User: The target is a CMP/dCMP-type deaminase domain-containing protein from leotiomyceta.

Target sequence: MATVDSPGNLKDAPAPPLANHALFPPRPPQPDESQIAAAMDALMVVQERATAMGKRPFTALLLAPDNTTVLLTHQSIDHVNHAESSLARLASSHYPEPYLWQCTLFSTWEPCAMCAATCYWANIGRIVYAASEVDLAKLTGEGNEENMTMAMPCRDVLKGSQKDVQILGPLEDWSAVVIKQSDEYWRPVRER

Starting minibinder: MREFIFDLFLNNALFPEDSSKDELIDQFLKNIAPILAYYGISAEELRERYPDELEEAYDEYKR

Folding the sequences together gives this model.
């Protein structure tokens, strides 16, 4: 029973050998509809709890390679510390890059350019988002100082990069759910 | 190991409300079981080796 007590962080422990590539081991199959539904149900719980505490309706979670186990959740903290980027930085601190390549980040809203780049550098191999940033801009309204949306597609941010990050979204059925829930927050903000 | 446990325990918003300490620690260990398996470590081994860190993380979560 001596092992593991030496590293200050699990990330520093010796890892098993990876199959084909140091950074890019084979990813699991994309989550199926039931796995997506389960992940989105969990993410909406996180979002409801965040908005109950007065936080903006932006949340993310990280799925393990099994497409079912939630490793981390995060909510938006402020205009700079977004849910996705905060989660990706935290994951990067504790999980090895080859492992994160096999994980999936779920977000209620399409990652902005900063968040997409942060996920890229963390080596998170798959991103799934429910509602597009274009629809967020419509929901929050032009000139909304609480959220001056960039509306830059995350696929454009990652286009031509050296990593094949998979992006799934928008999710049509879940987009409507996310928009409806988020509007309970944004409607009063727009009317200010 | 303490930093790992604290960061991952405190940054999970899916714990059931009204859960006991043992229930929350069990749920945390389930959440991280996949990464433990990646390193060849069982959840029970973690609980046996780091009980103080798990309890301290729970206490901080409840603060």

Expert: All structures and binding effects here are computed predictions, not experimental measurements.

User: What do the binder substitutions K30Q and I35L in helix 2 do?

Expert: K30 grazes target T69, while I35 rests against target L10, Y95 and Y99. The pair is expected to reduce affinity, so the starting design remains the baseline. No reliable pose emerges, leaving the cause unclear.

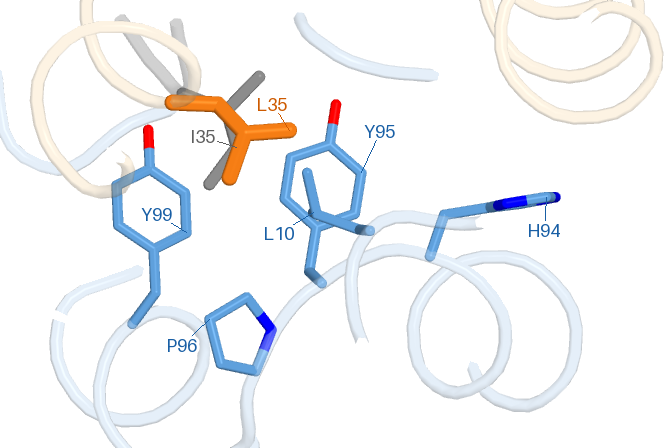
I35L near target L10, Y95 and Y99, with the old side chain gray, the new one orange and target residues blue. The close-ups each come from a single predicted structure, whose polar contacts are dashed; the description keeps to bonds found in a majority of the models.

User: What about L8I in helix 1, with L46F and R49W in helix 3?

Expert: L8 touches target L72, H94 and Y95, L46 has no stable contact, and binder R49 forms a salt bridge with target D5. This design is far superior by the score and becomes the baseline. W49 lies against target S6 and P7, and binder M1 gains target G8 and N9. I8 makes only faint contact, and F46 none that lasts. Better packing along the target's N-terminal loop may be responsible, but no substitution is isolated.

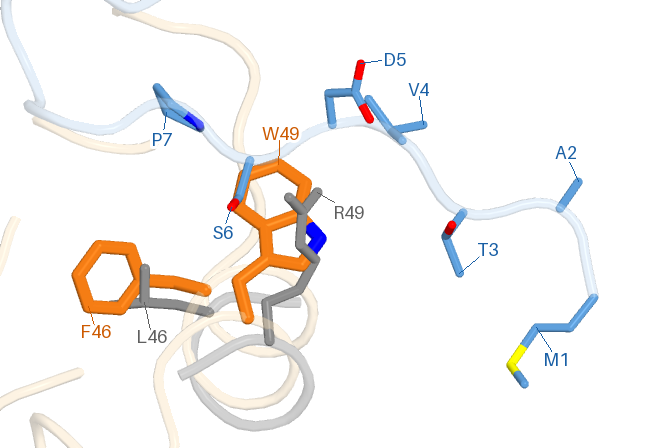
R49W and L46F beside target D5, S6 and P7.

User: And Y39I in helix 2, with W49R?

Expert: Y39 contacts target L10, A13 and P96; W49 contacts target S6 and P7. Predicted affinity is essentially unchanged, and the baseline stays. I39 keeps target L10 and A13, while binder R49 finds no steady partner. Tryptophan therefore seems dispensable, at least in this combination.

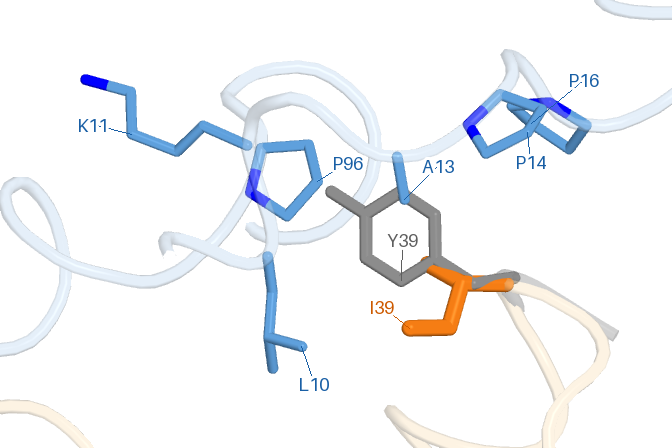
Y39I near target L10, A13 and P96.

User: How does I8L fare with P34D in helix 2?

Expert: I8 skims target L71, L72 and Y95, and P34 sits on target A64 and T69. These substitutions are expected to reduce affinity greatly. L8 regains its original contacts, but the binder shifts, D34 meets target Y99, and binder M1 leaves target P7 and G8. Aspartate's charge may be unwelcome where proline packs.

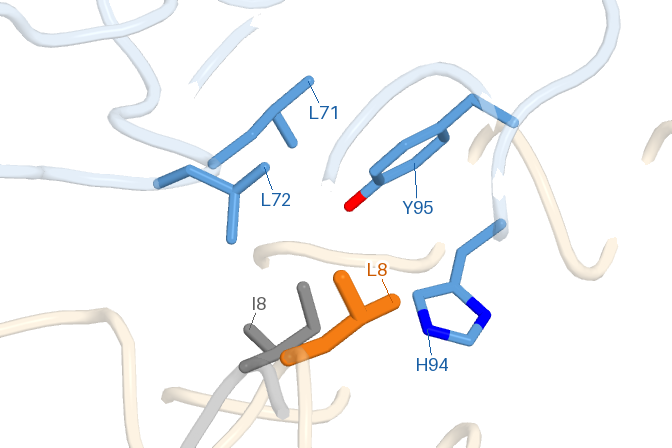
I8L among target L71, L72, H94 and Y95.

User: What happens with F4S in helix 1 and L14F in the following loop?

Expert: F4 touches target L10, H94 and Y95; L14 nestles among target A42, V45, V46, V70 and T73. The design is inferior by the score. F14 keeps all of leucine's partners, but the pose moves and S4 offers only a backbone hydrogen bond to target H94. Lost aromatic packing at position 4 is a plausible cost.

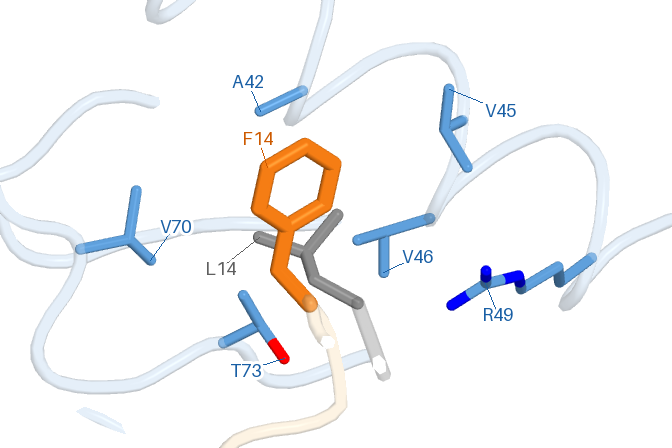
L14F among target A42, V45, V46, V70 and T73.

User: Suppose F4M is combined with L36W and Y39N in helix 2?

Expert: All three original residues meet target L10, L36 only lightly; F4 also reaches target H94 and Y95, and Y39 target A13 and P96. By the score, this is far inferior. In a shifted pose, M4 keeps only target H94, while W36 and N39 lack steady contacts. Losing the cluster around target L10 probably matters.

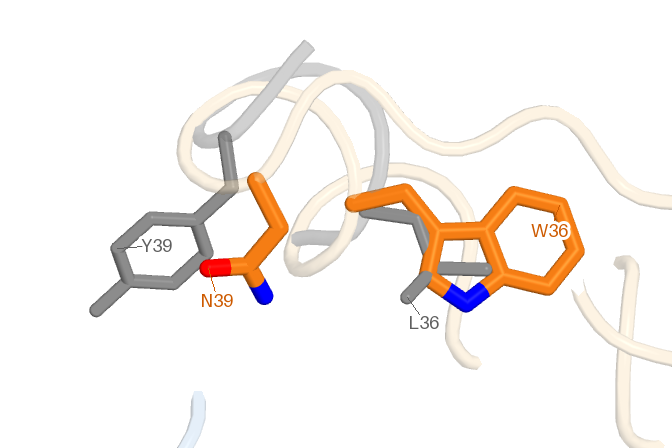
Y39N and L36W, with the old binder overlaid on the new pose.

User: What about L14E and I35W?

Expert: L14 occupies the nonpolar patch around target V46. I35 touches target L10, Y95 and Y99, with a backbone hydrogen bond to Y99. The pair is expected to reduce affinity sharply. The binder cannot be placed confidently, though burying a charge and crowding the tyrosines are both possible causes.

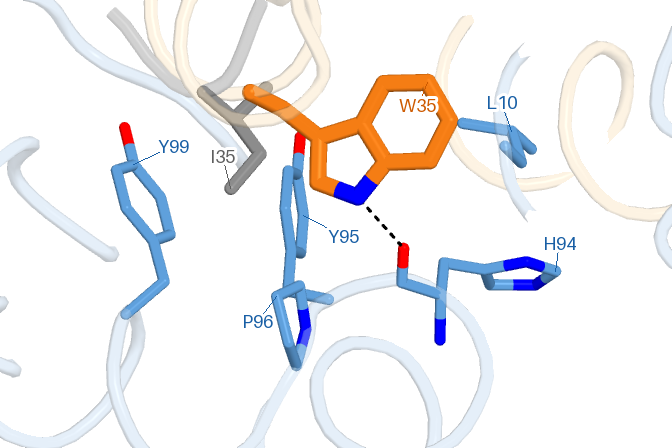
I35W near target L10, Y95 and Y99.

User: And N11H in helix 1, with I35L and Y38F in helix 2?

Expert: N11 touches target L90 and bonds through its backbone to target T73. I35 lies against target L10, Y95 and Y99, and Y38 against target P16, P96 and Y99. The result is much inferior by the score. Their packing partners persist and H11 adds target H74, but L35 lacks the backbone bond to target Y99, and binder F4 loses target Y95. These modest changes hardly explain so large a drop.

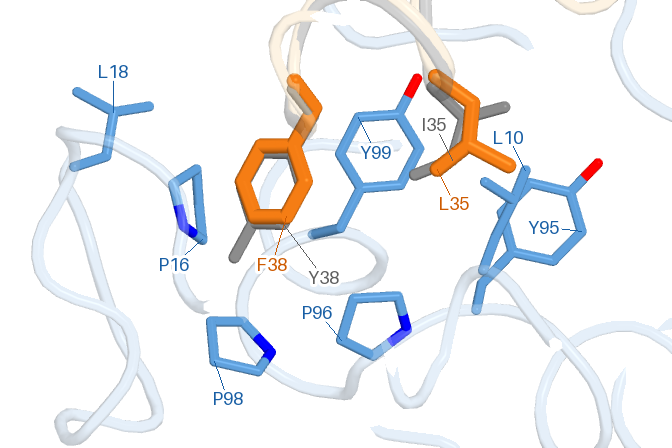
Y38F and I35L beside target L10, P16, Y95, P96 and Y99.

User: What do F4Y and Y39R do?

Expert: F4 rests on target L10, H94 and Y95, and Y39 on target L10, A13 and P96. Together the substitutions are expected to enhance affinity, and both enter the baseline. Each keeps that packing and adds hydrogen bonds: Y4 to target Y95, and R39 to the backbone of target L10, K11 and A13. Arginine's branched tip can address several carbonyls at once, which likely suits this loop, although the two contributions cannot be separated.

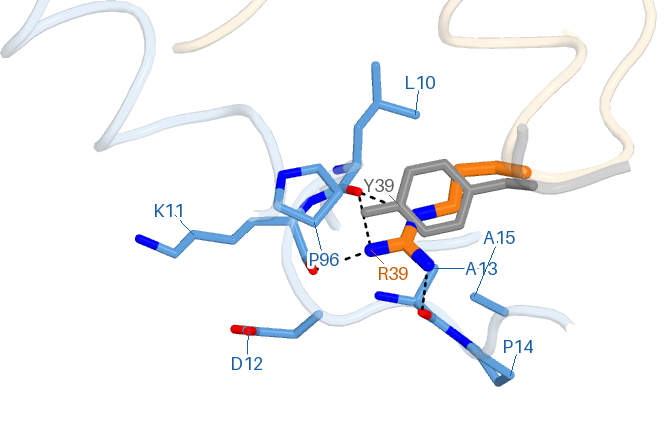
Y39R beside target L10, K11, A13 and P96.

User: How about L14I and P34A?

Expert: L14 fills the patch around target V46, and P34 meets target A64 and T69. Against the new baseline, this design is far inferior by the score. There is no dependable pose to interpret; isoleucine's earlier branching or the loss of proline's ring could spoil the fit.

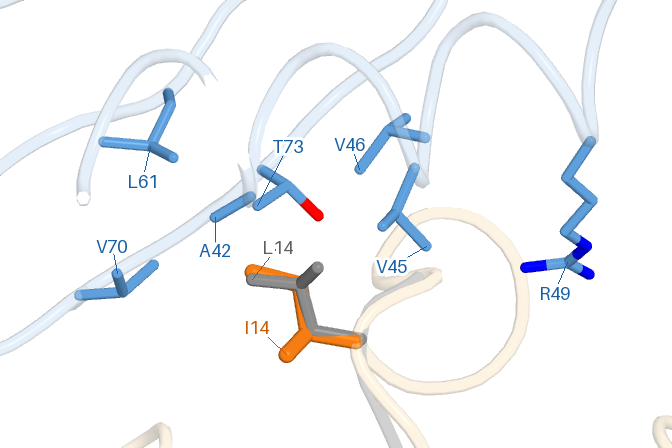
L14I among target A42, V45, V46, V70 and T73.

User: What follows from M1V at the N-terminus, L14M and R39K?

Expert: Binder M1 lies along target P7 through L10, with a backbone bond to G8. L14 covers the target's V46 patch, and R39 bonds to its N-terminal loop. A large reduction in affinity is expected. V1 and K39 have no stable contacts, and M14 retains only target A42 and V70. Three anchors appear to loosen together.

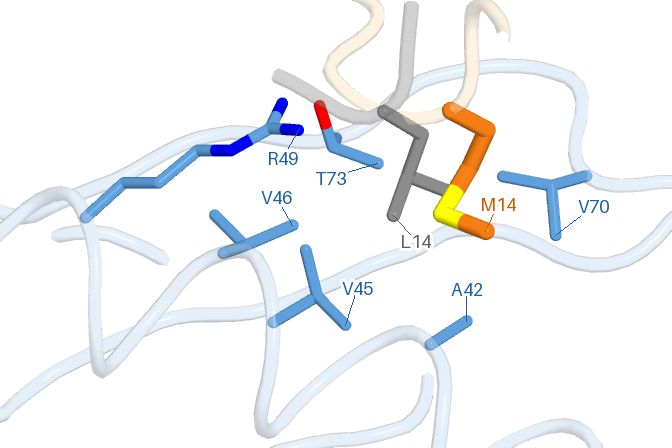
L14M near target A42, V45, V46, V70 and T73.

User: And the loop substitution F15K, with P34D and I35G?

Expert: F15's backbone bonds to target R49, P34 touches target A64 and T69, and I35 contacts target L10, Y95 and Y99. The combination is greatly inferior by the score and yields no trustworthy pose. Glycine removes a nonpolar side chain and tends to destabilize helices, which may contribute.

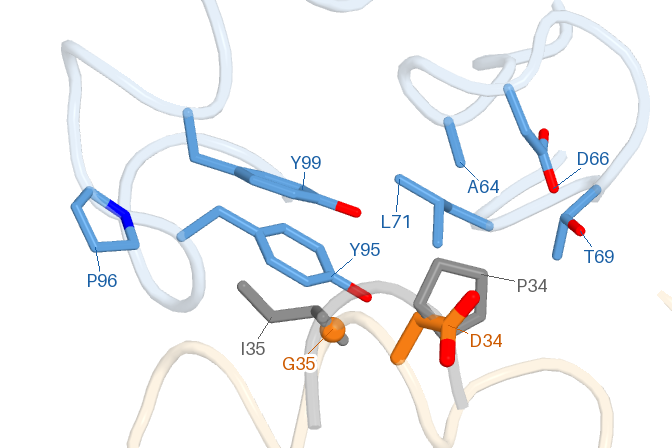
I35G and P34D near target A64, T69, Y95 and Y99.

User: What about A13E and Y50F, both in loops?

Expert: Binder A13 touches target V46 and bonds through its backbone to target R49 and T73; Y50 hydrogen-bonds to target P7's backbone. This design is expected to reduce affinity. E13 keeps target V46 and bonds to T73 and Q75, while F50 rests on target S6. The backbone bonds from binder positions 13 and 15 to target R49 disappear, as does Y50's bond, perhaps outweighing the gains.

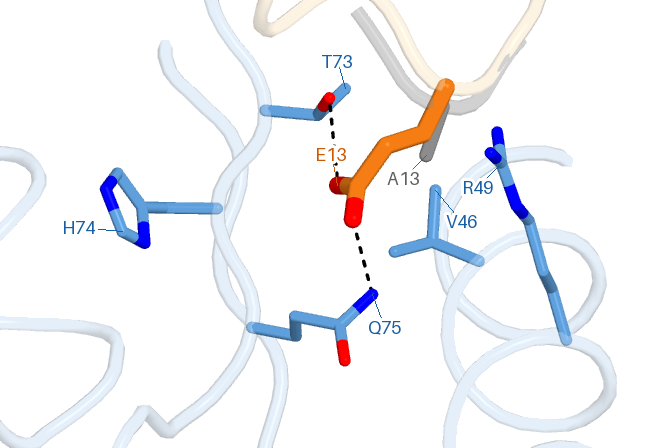
A13E beside target V46, R49, T73 and Q75.

User: How does I41L, in the loop after helix 2, fare with W49E?

Expert: I41 and W49 both touch target P7, and W49 also meets target S6. The score rates this pair inferior. Neither replacement holds a steady contact. Since arginine at binder position 49 is tolerated in another design, the cost may come from losing I41's packing or placing glutamate near target D5.

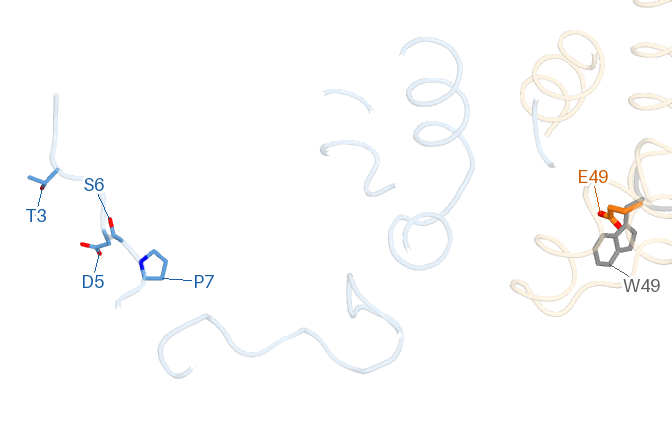
W49E near target D5, S6 and P7.

User: What if the loop substitutions F15Y and E17Q accompany R39K?

Expert: F15's backbone bonds to target R49, which E17 only brushes. R39 bonds to the backbone of target L10, K11 and A13. These changes are expected to reduce affinity substantially. Y15 and Q17 behave like their predecessors, but K39 loses the bond to target K11 and the packing on P96. Lysine's single amino group probably replaces arginine poorly, though it is not tested alone.

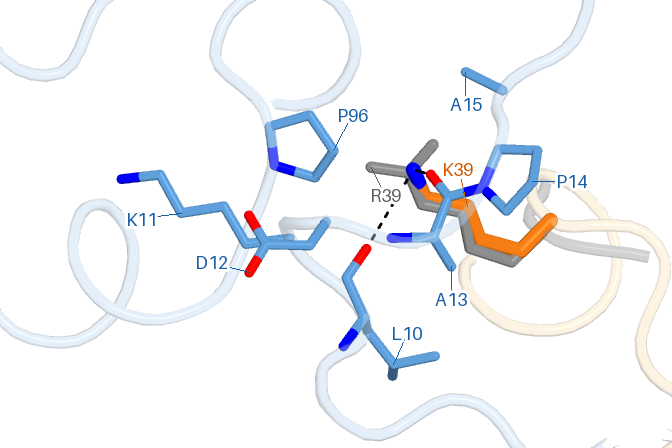
R39K beside target L10, K11, A13 and P96.

User: And E3L in helix 1, with A13S?

Expert: E3 grazes target H94; binder A13 sits against target V46, with backbone bonds to target R49 and T73. The design comes out inferior by the score. L3 lacks a stable partner, and S13 adds a bond to target T73 but leaves V46. The pose shifts and binder M1 loses much of its hold, so lost packing may outweigh the added bond.

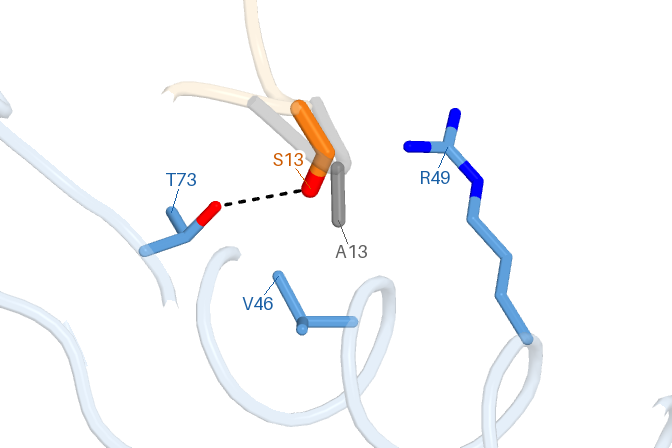
A13S near target V46, R49 and T73.

User: What do L14M and F15L do with N31Q in helix 2?

Expert: L14 spans the target's V46 patch, F15's backbone bonds to target R49, and N31 skims target T69, V70 and L71. The set is expected to reduce affinity steeply. M14 keeps only target A42, L15 loses the backbone bond, and Q31 stays peripheral. The binder's loop seems less well seated.

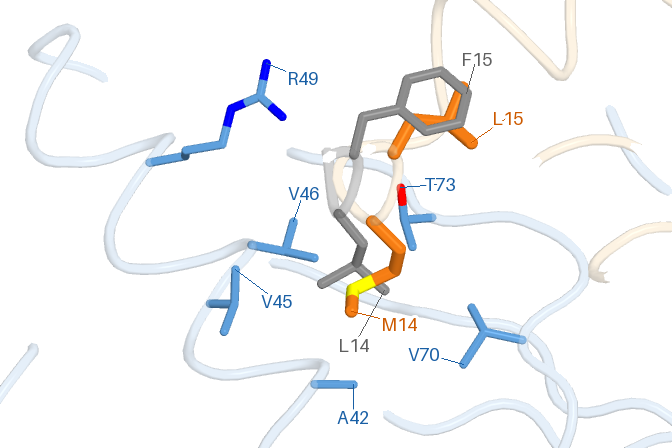
L14M and F15L near target A42, V46, R49 and V70.

User: How about L14T and W49S?

Expert: L14 contacts target A42, V45, V46, V70 and T73, while W49 covers target S6 and P7. This design is far inferior by the score. T14 only brushes its surroundings, and S49 has no lasting contact. Threonine is probably too small and polar for leucine's site, though both losses may count.

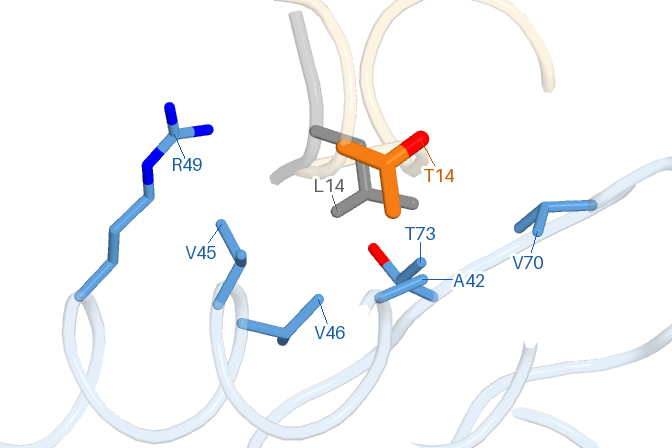
L14T among target A42, V45, V46, V70 and T73.

User: Which design is best overall, and what does this target want from a binder?

Expert: The best carries L8I, L46F and R49W, plus F4Y and Y39R. It is far superior to the start by the score, and its interface is confidently predicted.

Final sequence: MREYIFDIFLNNALFPEDSSKDELIDQFLKNIAPILAYRGISAEEFREWYPDELEEAYDEYKR

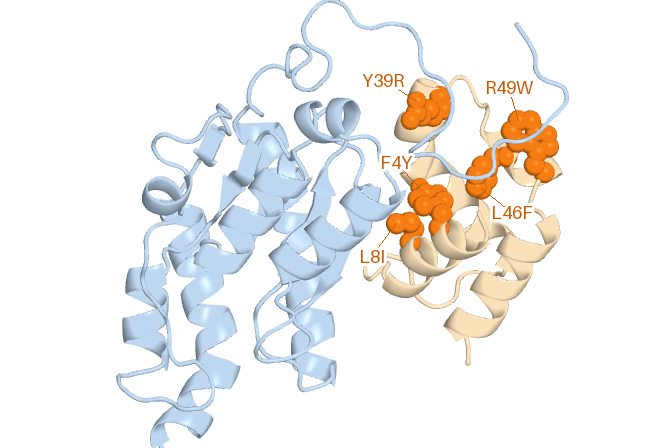
The whole final complex, with the target pale blue, the binder pale orange and side chains that differ from the start as orange spheres.

The predictions favor leucine at binder position 14, filling the patch formed by target A42, V45, V46, V70 and T73. Beside it, they favor a small nonpolar A13, along with F15, whose backbones both bond to target R49.

Around target L10, Y95 and Y99, they favor an aromatic residue at binder position 4, preferably tyrosine, and isoleucine at 35. Binder D7 meets target L90 and H94, P34 covers target A64 and T69, and Y38 rests on target P96 and Y99. The target's N-terminal loop is best served by arginine at binder position 39, supported by packing from M1, I41 and the more replaceable W49, and by Y50's hydrogen bond.

The predictions disfavor designs that replace binder L14, P34 or I35, put polar residues at 13, remove the ring at 4, or use lysine or asparagine at 39. Because every design changes several residues, these individual preferences remain inferences. Overall, the predictions favor adding hydrogen bonds while preserving the existing packing.